# Reading a Copper Chaperone's Surface, One Mutation at a Time

The most distinctive residue in this site is a histidine, a polar ring that can hydrogen bond as well as pack. It shares its surface with a second histidine and several greasy methionines. The target is the copper chaperone PCu(A)C from *Paraglaciecola*, one of a family of proteins that carry copper in bacteria. The binder is a nanobody. Structures and outcomes alike are computed, not measured: every verdict on binding here is a prediction drawn from a modelled interface.

Target sequence: MLLTARAFIATTLILISNIALAELHITQAKIRLLPPSVPNTSAYFTIENNGENDVTLIGGKADIANKVELHNHIMSGDVMRMEQQSAVIIPAGKTITFAPGGLHMMIFGLKQPLKKEQIVSLALMTKDGQQIKFDAHVVSPNQHRHH

Starting nanobody: EVQLVESGGGLVQPGGSLRLSCAASGRTFSINAMAWFRQAPGQEREFVAGIIWIDGVTLYADSVRGRFTNSRDNSKNTLYLQMNSLRAEDTAVYYCAASTRISGFSLSKVSDYDYWGQGTLVTVSS

Folding the sequences together gives this model.
């Protein structure tokens, strides 16, 4: 007569593993070095959206500057227009490049002159209120752009 | 305020070369684009070449592409136009223009430029 009731409390830990959605992945980020007397500059980078949803960019921030905006050079026939973009859509599964002659980040009101090879923290602002921070390298303009 | 002064115009034979200069002074830190326009007698001003100051992107009119080269010296706030293989149809008064607009403007549109020089005459004649 041995009635040992072992109550098995099986605590099933259900590890709900959400498949991690890929976020915006920013690479090759550069800031153009300009003469110290110029209070504005531009940044260029590549954005990969590895997630399942479109991401809408509405602007940017930089602690080194007063204001950051998204701009585009738009070719229509033989006319180049400079336009501020109130929104830039990064479609799910796509890569968008910010490059000279196209989309770029404008950085206004530098608080101090930039130095060659300096690393600067930048952020992109999304429509849903997120900040996507990344580092950019200060580089000199390409001397070979004129073949 | 920004002031622009052109120089380097003159008389040259067909096939010759000239280099125009445009010196900017005053509030030059506010300049976002500079361009060359030209006006022949009885004609409207036409775009020749322009440069966006911040990223160095350059646009040329088709009539001058391959013959004319924009360049700049940021330390002197000076825009240059090297004109090679000159033709009679290049005869015009050449104007330097600057824009302080950040967006909402076209590099080739006369009305989008805020500041103008007084012009320098280029005559291509044998």
């Amino acid at each position: 007569m041995l009635l040992t009731a072992r109550a098995f409390i099986a605590t099933t830990l259900i590890l709900i593993s959400n498949i991690a959605l890929a976020e915006l992945h920013i690479t090759q980020a550069k800031i153009r070095l300009l003469p110290p007397s110029v209070p504005n500059t531009s940044a260029y980078f590549t954005i990969e959206n590895n997630g399942e949803n479109d991401v809408t960019l509405i602007g940017g921030k930089a602690d080194i500057a007063n204001k950051v905006e998204l701009h585009n050079h738009i070719m229509s026939g033989d006319v180049m227009r400079m336009e501020q973009q109130s929104a830039v859509i990064i479609p799910a599964g796509k890569t968008i490049t910010f490059a000279p002659g196209g989309l770029h980040m404008m950085i206004f009101g530098l608080k101090q002159p930039l130095k060659k090879e300096q690393i600067v923290s930048l952020a992109l602002m999304t429509k849903d209120g997120q900040q996507i921070k990344f580092d950019a390298h200060v580089v000199s303009p390409n001397q070979h752009r004129h073949h | 305020e920004v002031q622009l002064v052109e120089s380097g115009g003159g008389l040259v034979q067909p096939g010759g070369s000239l280099r125009l200069s445009c010196a900017a002074s005053g509030r030059t830190f506010s300049i976002n684009a500079m361009a060359w326009f030209r006006q022949a007698p009885g004609q409207e001003r036409e775009f020749v070449a322009g440069i966006i100051w911040i990223d160095g992107v350059t646009l040329y009119a088709d009539s001058v592409r391959g013959r004319f080269t924009n360049s700049r010296d940021n330390s002197k706030n000076t825009l240059y136009l090297q004109m090679n293989s000159l033709r009679a149809e290049d005869t015009a008064v050449y104007y330097c223009a600057a824009s302080t607009r950040i967006s909402g403007f076209s590099l080739s549109k006369v009305s989008d430029y805020d500041y103008w020089g007084q012009g320098t005459l280029v005559t291509v004649s044998s």

Numbering runs sequentially along each chain. The histidine is target His73; the second is His104. The binder meets them with CDR2 (residues 52 to 59 here) and CDR3 (around 102 to 107). Each step mutates the current lead, which changes only when a variant is predicted to do better.

## Step 1: V57Y and L107V

In CDR2, binder Val57 packs against target His73, Met80, Pro100 and Gly101. In CDR3, Leu107 pairs backbone to backbone with Met80 and packs on Met82. Can the first side chain grow while the second shrinks?

Predicted binding is reduced, so the starting design stays the current lead. The model settles on no reliable placement for either new residue, so there are no contacts to read. Tyrosine may simply be too large for the space valine fills, but the pair cannot be separated.

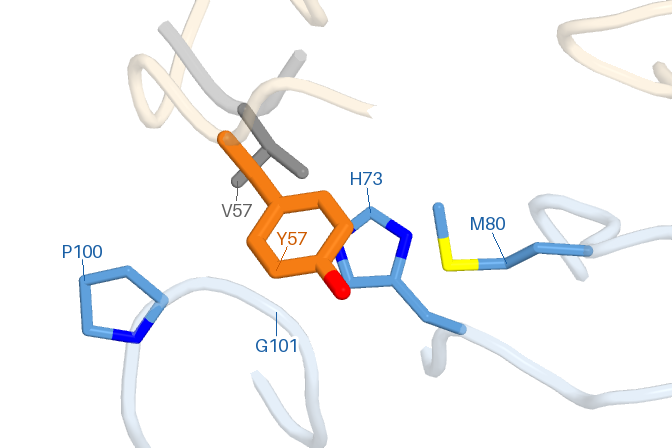
Close-up of V57Y, with the old side chain in gray, the new one in orange and target residues His73, Met80, Pro100 and Gly101 in blue. Here and below, any dashes link polar atoms that lie close in one sampled model; some don't hold up in repeat predictions, and the text doesn't count them.

## Step 2: F105W

Binder Phe105, in CDR3, shares a backbone-to-backbone hydrogen bond with target Met82 and packs on its side chain. Would a larger aromatic ring cover that methionine better?

The mutation is expected to hurt, and badly; the lead is unchanged. Trp105 has no dependable modelled position. Its extra bulk is a plausible cause.

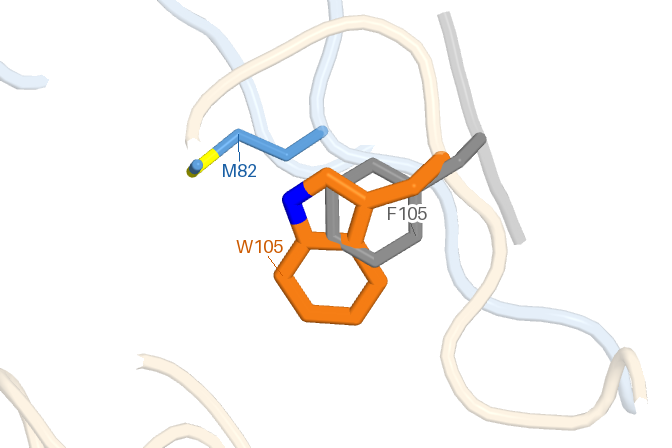
Close-up of F105W beside target residue Met82.

## Step 3: I52T and I102T

Two greasy residues become smaller and more polar. Ile52 in CDR2 packs on target His73 and Met82; Ile102 in CDR3 packs on Phe108. Does the interface miss the lost grease?

By the model, this variant is more likely to bind, and both mutations carry forward in a new lead. Each threonine still packs where its isoleucine did. Nearby, the side chain of Ser103 gains a hydrogen bond to the backbone of Gln84, while the backbone bond from Asp55 to Arg32 disappears. Threonine seems large enough for both spots, though which change helps is not shown.

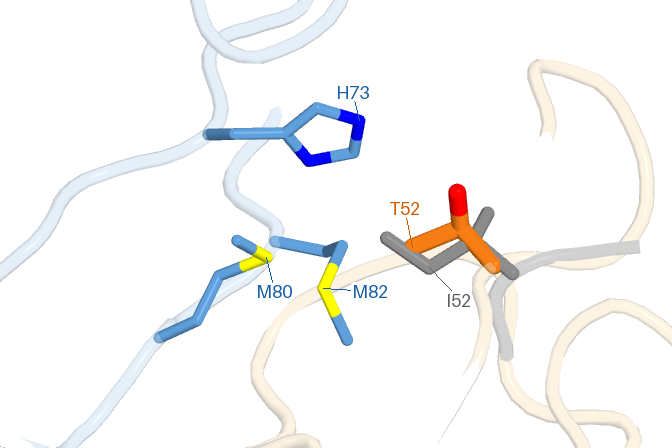
Close-up of I52T with target residues His73, Met80 and Met82.

## Step 4: T102V

Thr102 now packs on target Phe108. Valine is close to it in size but has no hydroxyl. Does that hydroxyl matter?

Predicted binding is essentially unchanged, and the current lead is kept. Val102 packs on Phe108 just as threonine does, which suggests that similar size counts for more here than polarity.

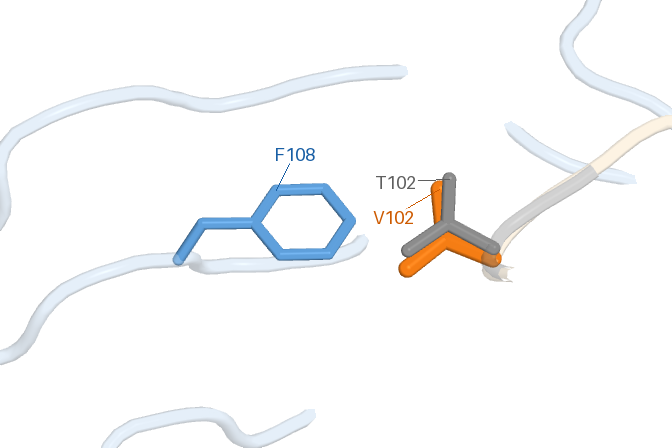
Close-up of T102V facing target residue Phe108.

## Step 5: D55Y

In the current lead, CDR2 residue Asp55 hydrogen bonds to target His73 and packs against it. Could a tyrosine take over, swapping a small negative charge for a large ring?

The change is computed to be strongly unfavorable, so Asp55 remains. No trustworthy pose emerges for Tyr55. The likely problem is the loss of a compact acid beside a histidine, with much more bulk in its place.

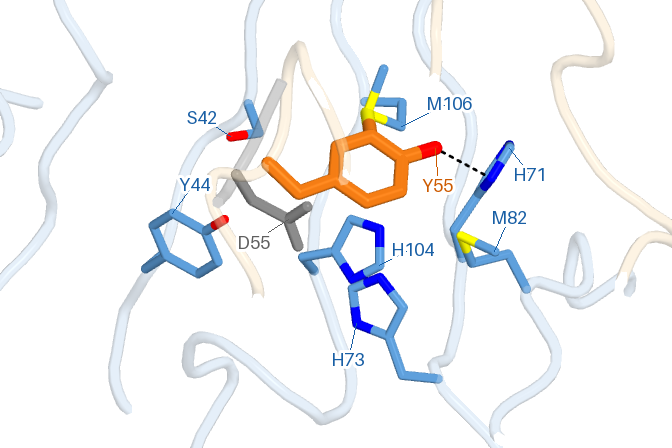
Close-up of D55Y with target residues Ser42, Tyr44, His71, His73, Met82, His104 and Met106.

## Step 6: G104Y and F105Y

Gly104 and Phe105 sit side by side in CDR3, and both make backbone-to-backbone hydrogen bonds with target Met82; Phe105 also packs on it. What happens when both become tyrosine?

This pair is much less likely to bind, by the model, and is dropped. Neither tyrosine is placed with any certainty. Position 104 had no side chain at all, so crowding is a reasonable suspicion, but the step cannot divide the blame.

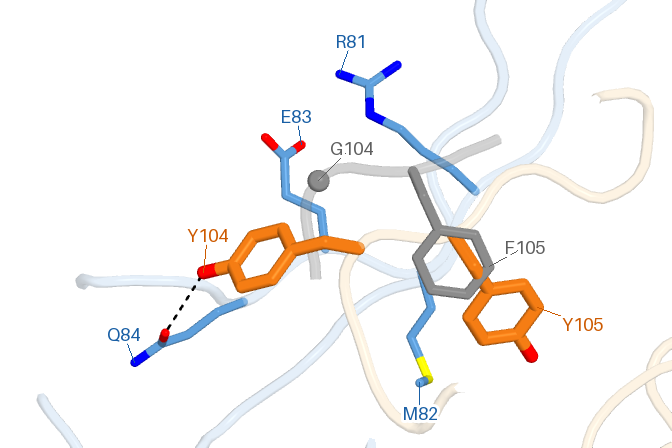
Close-up of G104Y and F105Y with target residues Arg81, Met82, Glu83 and Gln84.

## Step 7: S103G

The side chain of Ser103 hydrogen bonds to the backbone of target Gln84. Glycine removes that side chain and nothing else. How much does one small hydroxyl matter?

A great deal, it seems: the mutation is expected to reduce affinity sharply, and serine stays. The model gives no firm position for Gly103. Whatever its pose, glycine has no side chain with which to make the bond, which probably contributes.

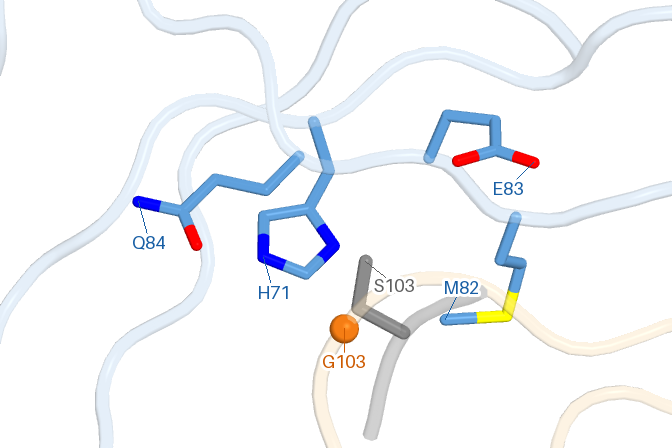
Close-up of S103G with target residues His71, Met82, Glu83 and Gln84.

## Step 8: T52K and L107Y

Thr52 packs on target His73 and Met82. Leu107 pairs with the backbone of Met80 and packs on Met80 and Met82. Both now become larger and able to hydrogen bond. Do new bonds bring a gain?

Predicted binding is greatly reduced, and the lead stands. Yet Lys52 keeps its packing and adds a hydrogen bond to His104, while Tyr107 keeps the backbone pairing, packs on His73 and Met80, and bonds to His73. Elsewhere, Asp55 trades its bond to His73 for one to Tyr44 and packs on Arg32, and Val57 loses Met80. The larger side chains may disturb their neighbors; added bonds alone do not predict success.

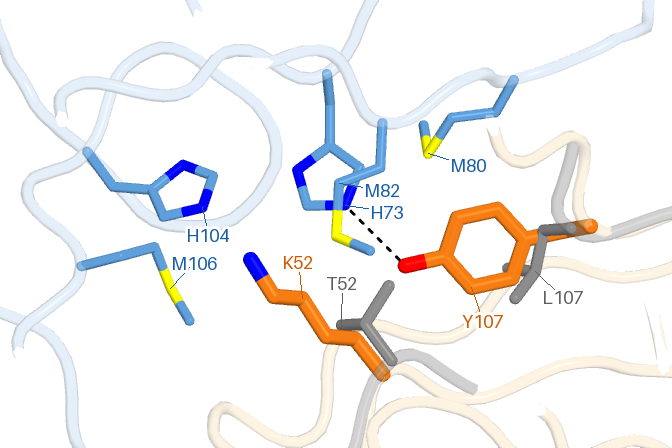
Close-up of T52K and L107Y with target residues His73, Met80, Met82, His104 and Met106.

## Step 9: I54Y and D55N

Ile54 packs on target Leu34, Asn40, Thr41 and Met106, and its backbone bonds to Arg32. Asp55 still bonds to and packs on His73. Can a ring and a neutral amide replace them?

The pair is computed to be very unfavorable and is not kept. Tyr54 packs on Leu34, Val38, Asn40 and Met106 and bonds to Asn40. Asn55 packs on His73 but bonds instead to Tyr44 and, through its backbone, to Arg32. Val57 also packs on His73, and Ser75 on Pro35. Losing the acid's charge near His73 may matter, though the two mutations are not isolated.

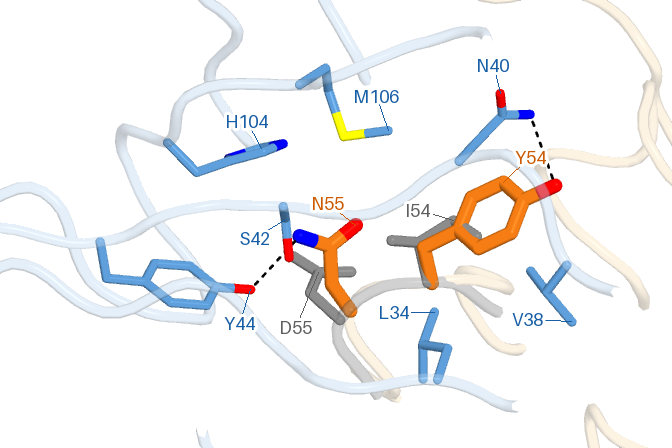
Close-up of I54Y and D55N with target residues Leu34, Val38, Asn40, Ser42, Tyr44, His104 and Met106.

## Step 10: L59W

Leu59, at the far end of CDR2, only grazes target Met75, Asp78 and Met80. Would a broad tryptophan turn that light touch into real binding?

Predicted binding is about the same, so leucine stays. Trp59 does pack on Met75, Asp78, Val79 and Met80, and its side chain bonds to the backbone of Asp78. The contacts do not explain why this fuller coverage brings no predicted gain.

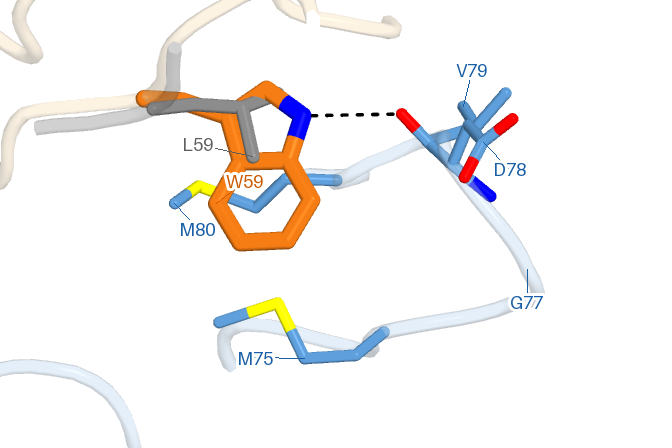
Close-up of L59W with target residues Met75, Gly77, Asp78, Val79 and Met80.

## Step 11: S103G and F105L

Ser103 holds the backbone of target Gln84 through its side chain; Phe105 pairs with and packs on Met82. Here glycine returns at 103, joined by a smaller, non-aromatic residue at 105. Does the company change the result?

The variant is less likely to bind, by the model, and the lead survives. Leu105 keeps both contacts with Met82, but Gly103 merely skims that residue. Thr102 loses Phe108 and Leu107 loses Met82, despite a new backbone bond from Asp55 to Arg32 and packing by Leu59 on Asp78 and Val79. The missing serine side chain is a likely factor, in keeping with S103G alone.

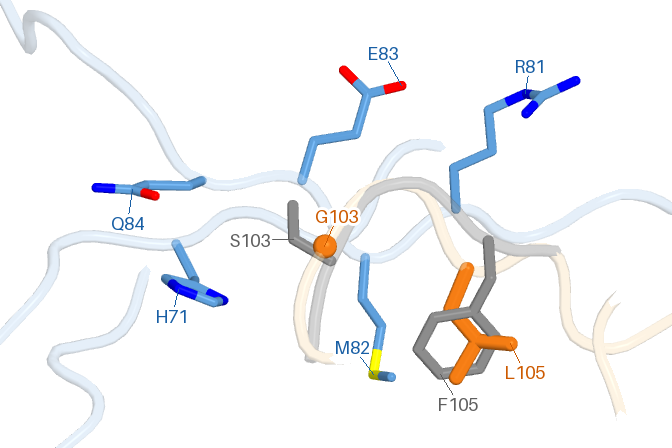
Close-up of S103G and F105L with target residues His71, Arg81, Met82, Glu83 and Gln84.

## Step 12: D55E

Asp55 bonds to and packs on target His73. Glutamate keeps the negative charge and adds a little length. Is the extra reach useful?

The mutation is expected to enhance affinity, and Glu55 enters the current lead. It now bonds to both His73 and His104, packs on both and on Met106, and makes a backbone bond to Arg32; Val57 packs on His73 too. The longer acid probably helps by engaging the second histidine.

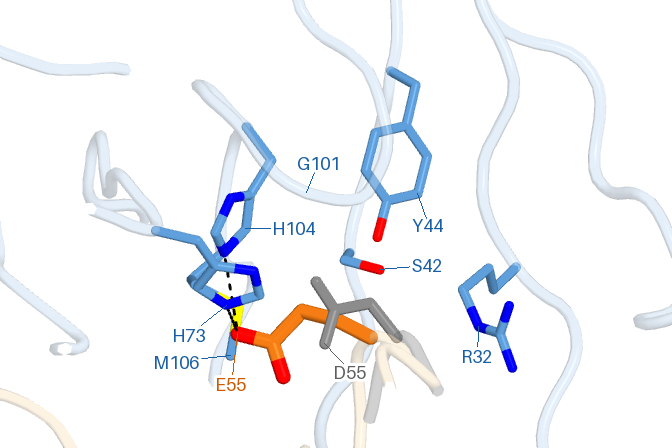
Close-up of D55E with target residues Arg32, Ser42, Tyr44, His73, Gly101, His104 and Met106.

## Step 13: N32F and L107F

Asn32, in CDR1, has no steady contact with the target. Leu107 pairs with the backbone of target Met80 and packs on Met80 and Met82. Can two phenylalanines add useful grease?

Together they are expected to hurt badly, and neither is adopted. The model places neither ring reliably. Phenylalanine may be too bulky for leucine's place, but N32F could share the blame.

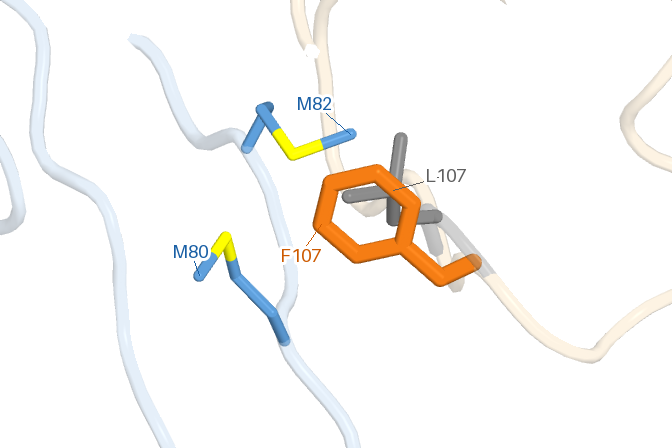
Close-up of L107F, laid onto the earlier design's pose, with target residues Met80 and Met82.

## Step 14: F105M and S106T

Phe105 pairs with and packs on target Met82. Next to it, Ser106 lightly touches Val79, Met80, Arg81 and Met82. What if the ring becomes a slim greasy chain and the serine gains a methyl group?

Predicted binding is improved, and both mutations join the lead. Met105 preserves the pairing and the packing; Thr106 hydrogen bonds to Arg81. Ser103 now packs on Glu83, though Glu55 loses its backbone bond to Arg32. Met82 seems to accept a greasy partner without a ring, but the credit cannot be split.

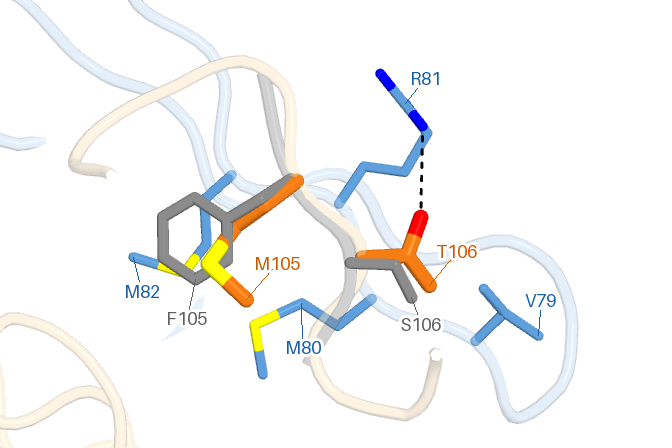
Close-up of F105M and S106T with target residues Val79, Met80, Arg81 and Met82.

## Step 15: T52A and T102I

Thr52 packs on target His73 and Met82, and Thr102 on Phe108. One now shrinks and the other grows greasier. Does the balance shift?

Predicted binding is more or less unchanged, so both threonines stay. Ala52 keeps Met82 but loses His73; Ile102 packs on His71 and Met106 instead of Phe108. Glu55 regains its backbone bond to Arg32 as Thr106 loses its bond to Arg81. These gains and losses may roughly cancel.

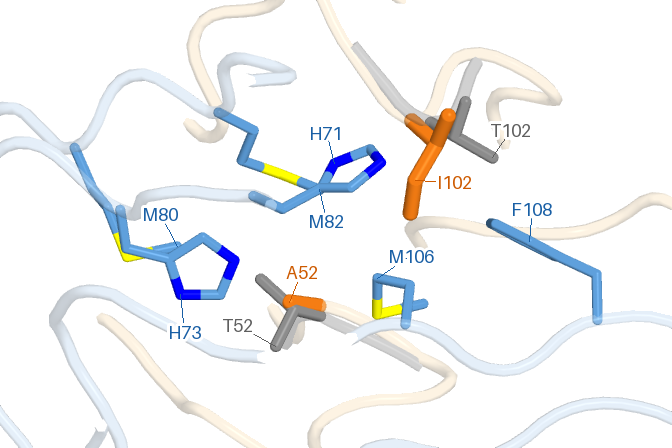
Close-up of T52A and T102I with target residues His71, His73, Met80, Met82, Met106 and Phe108.

## Step 16: I54L and G56Y

Ile54 packs on target Asn40, Thr41 and Met106, with a backbone bond to Arg32. Gly56 barely reaches Arg32. Can a reshaped greasy residue and a new ring widen the contact?

The pair is computed to be unfavorable, and the lead holds. Leu54 packs only on Asn40, while Tyr56 packs on Leu34. Ser103 gains a bond to Glu83, but Glu55 loses its bond to His73 and its packing on Met106. Tyrosine's bulk may disturb this stretch, though leucine could be responsible instead.

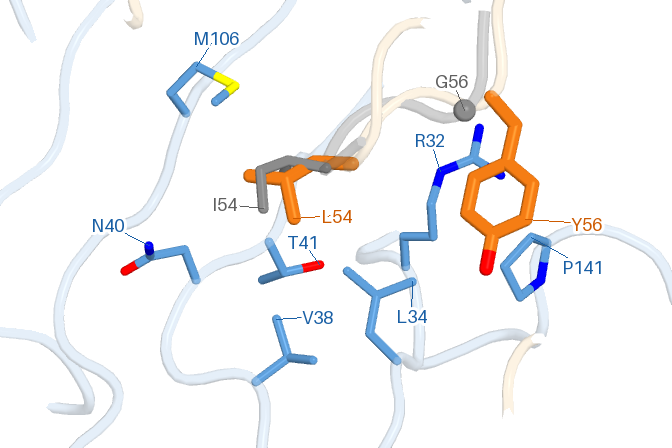
Close-up of I54L and G56Y with target residues Arg32, Leu34, Val38, Asn40, Thr41, Met106 and Pro141.

## The design that emerges

The best design overall is the lead from step 14, carrying I52T, D55E, I102T, F105M and S106T. It is much more likely to bind than the starting nanobody, by the model.

Final nanobody: EVQLVESGGGLVQPGGSLRLSCAASGRTFSINAMAWFRQAPGQEREFVAGITWIEGVTLYADSVRGRFTNSRDNSKNTLYLQMNSLRAEDTAVYYCAASTRTSGMTLSKVSDYDYWGQGTLVTVSS

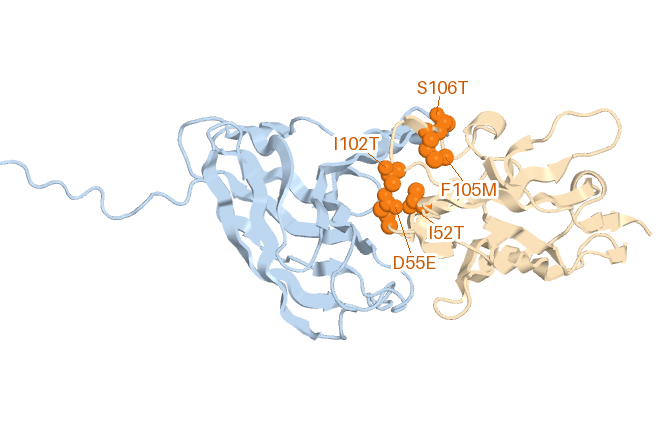
The whole final complex, with the target in pale blue, the binder in pale orange and the side chains that differ from the start as orange spheres.

## What this target wants from a binder

The predictions favor an acid at binder position 55, facing His73 and His104. Glutamate does better than aspartate; tyrosine fails alone, and asparagine fails in company. Position 103 wants serine, whose side chain can hold the backbone of Gln84; glycine is best avoided.

Against Met82, position 105 favors a greasy side chain without excess bulk. Methionine is in the best design, although it arrived with S106T, and tryptophan is clearly disfavored. Leucine at 107 looks worth keeping beside Met80, since valine, tyrosine and phenylalanine all accompany losses, but always with a partner mutation. The same caution applies to glycine at 104, isoleucine at 54 and valine at 57.

Positions 52 and 102 are more forgiving: modest side chains such as threonine suit them, and valine does equally well at 102. Above all, the predictions warn against adding size or contacts for their own sake: tryptophan at 59 touches more and gains nothing.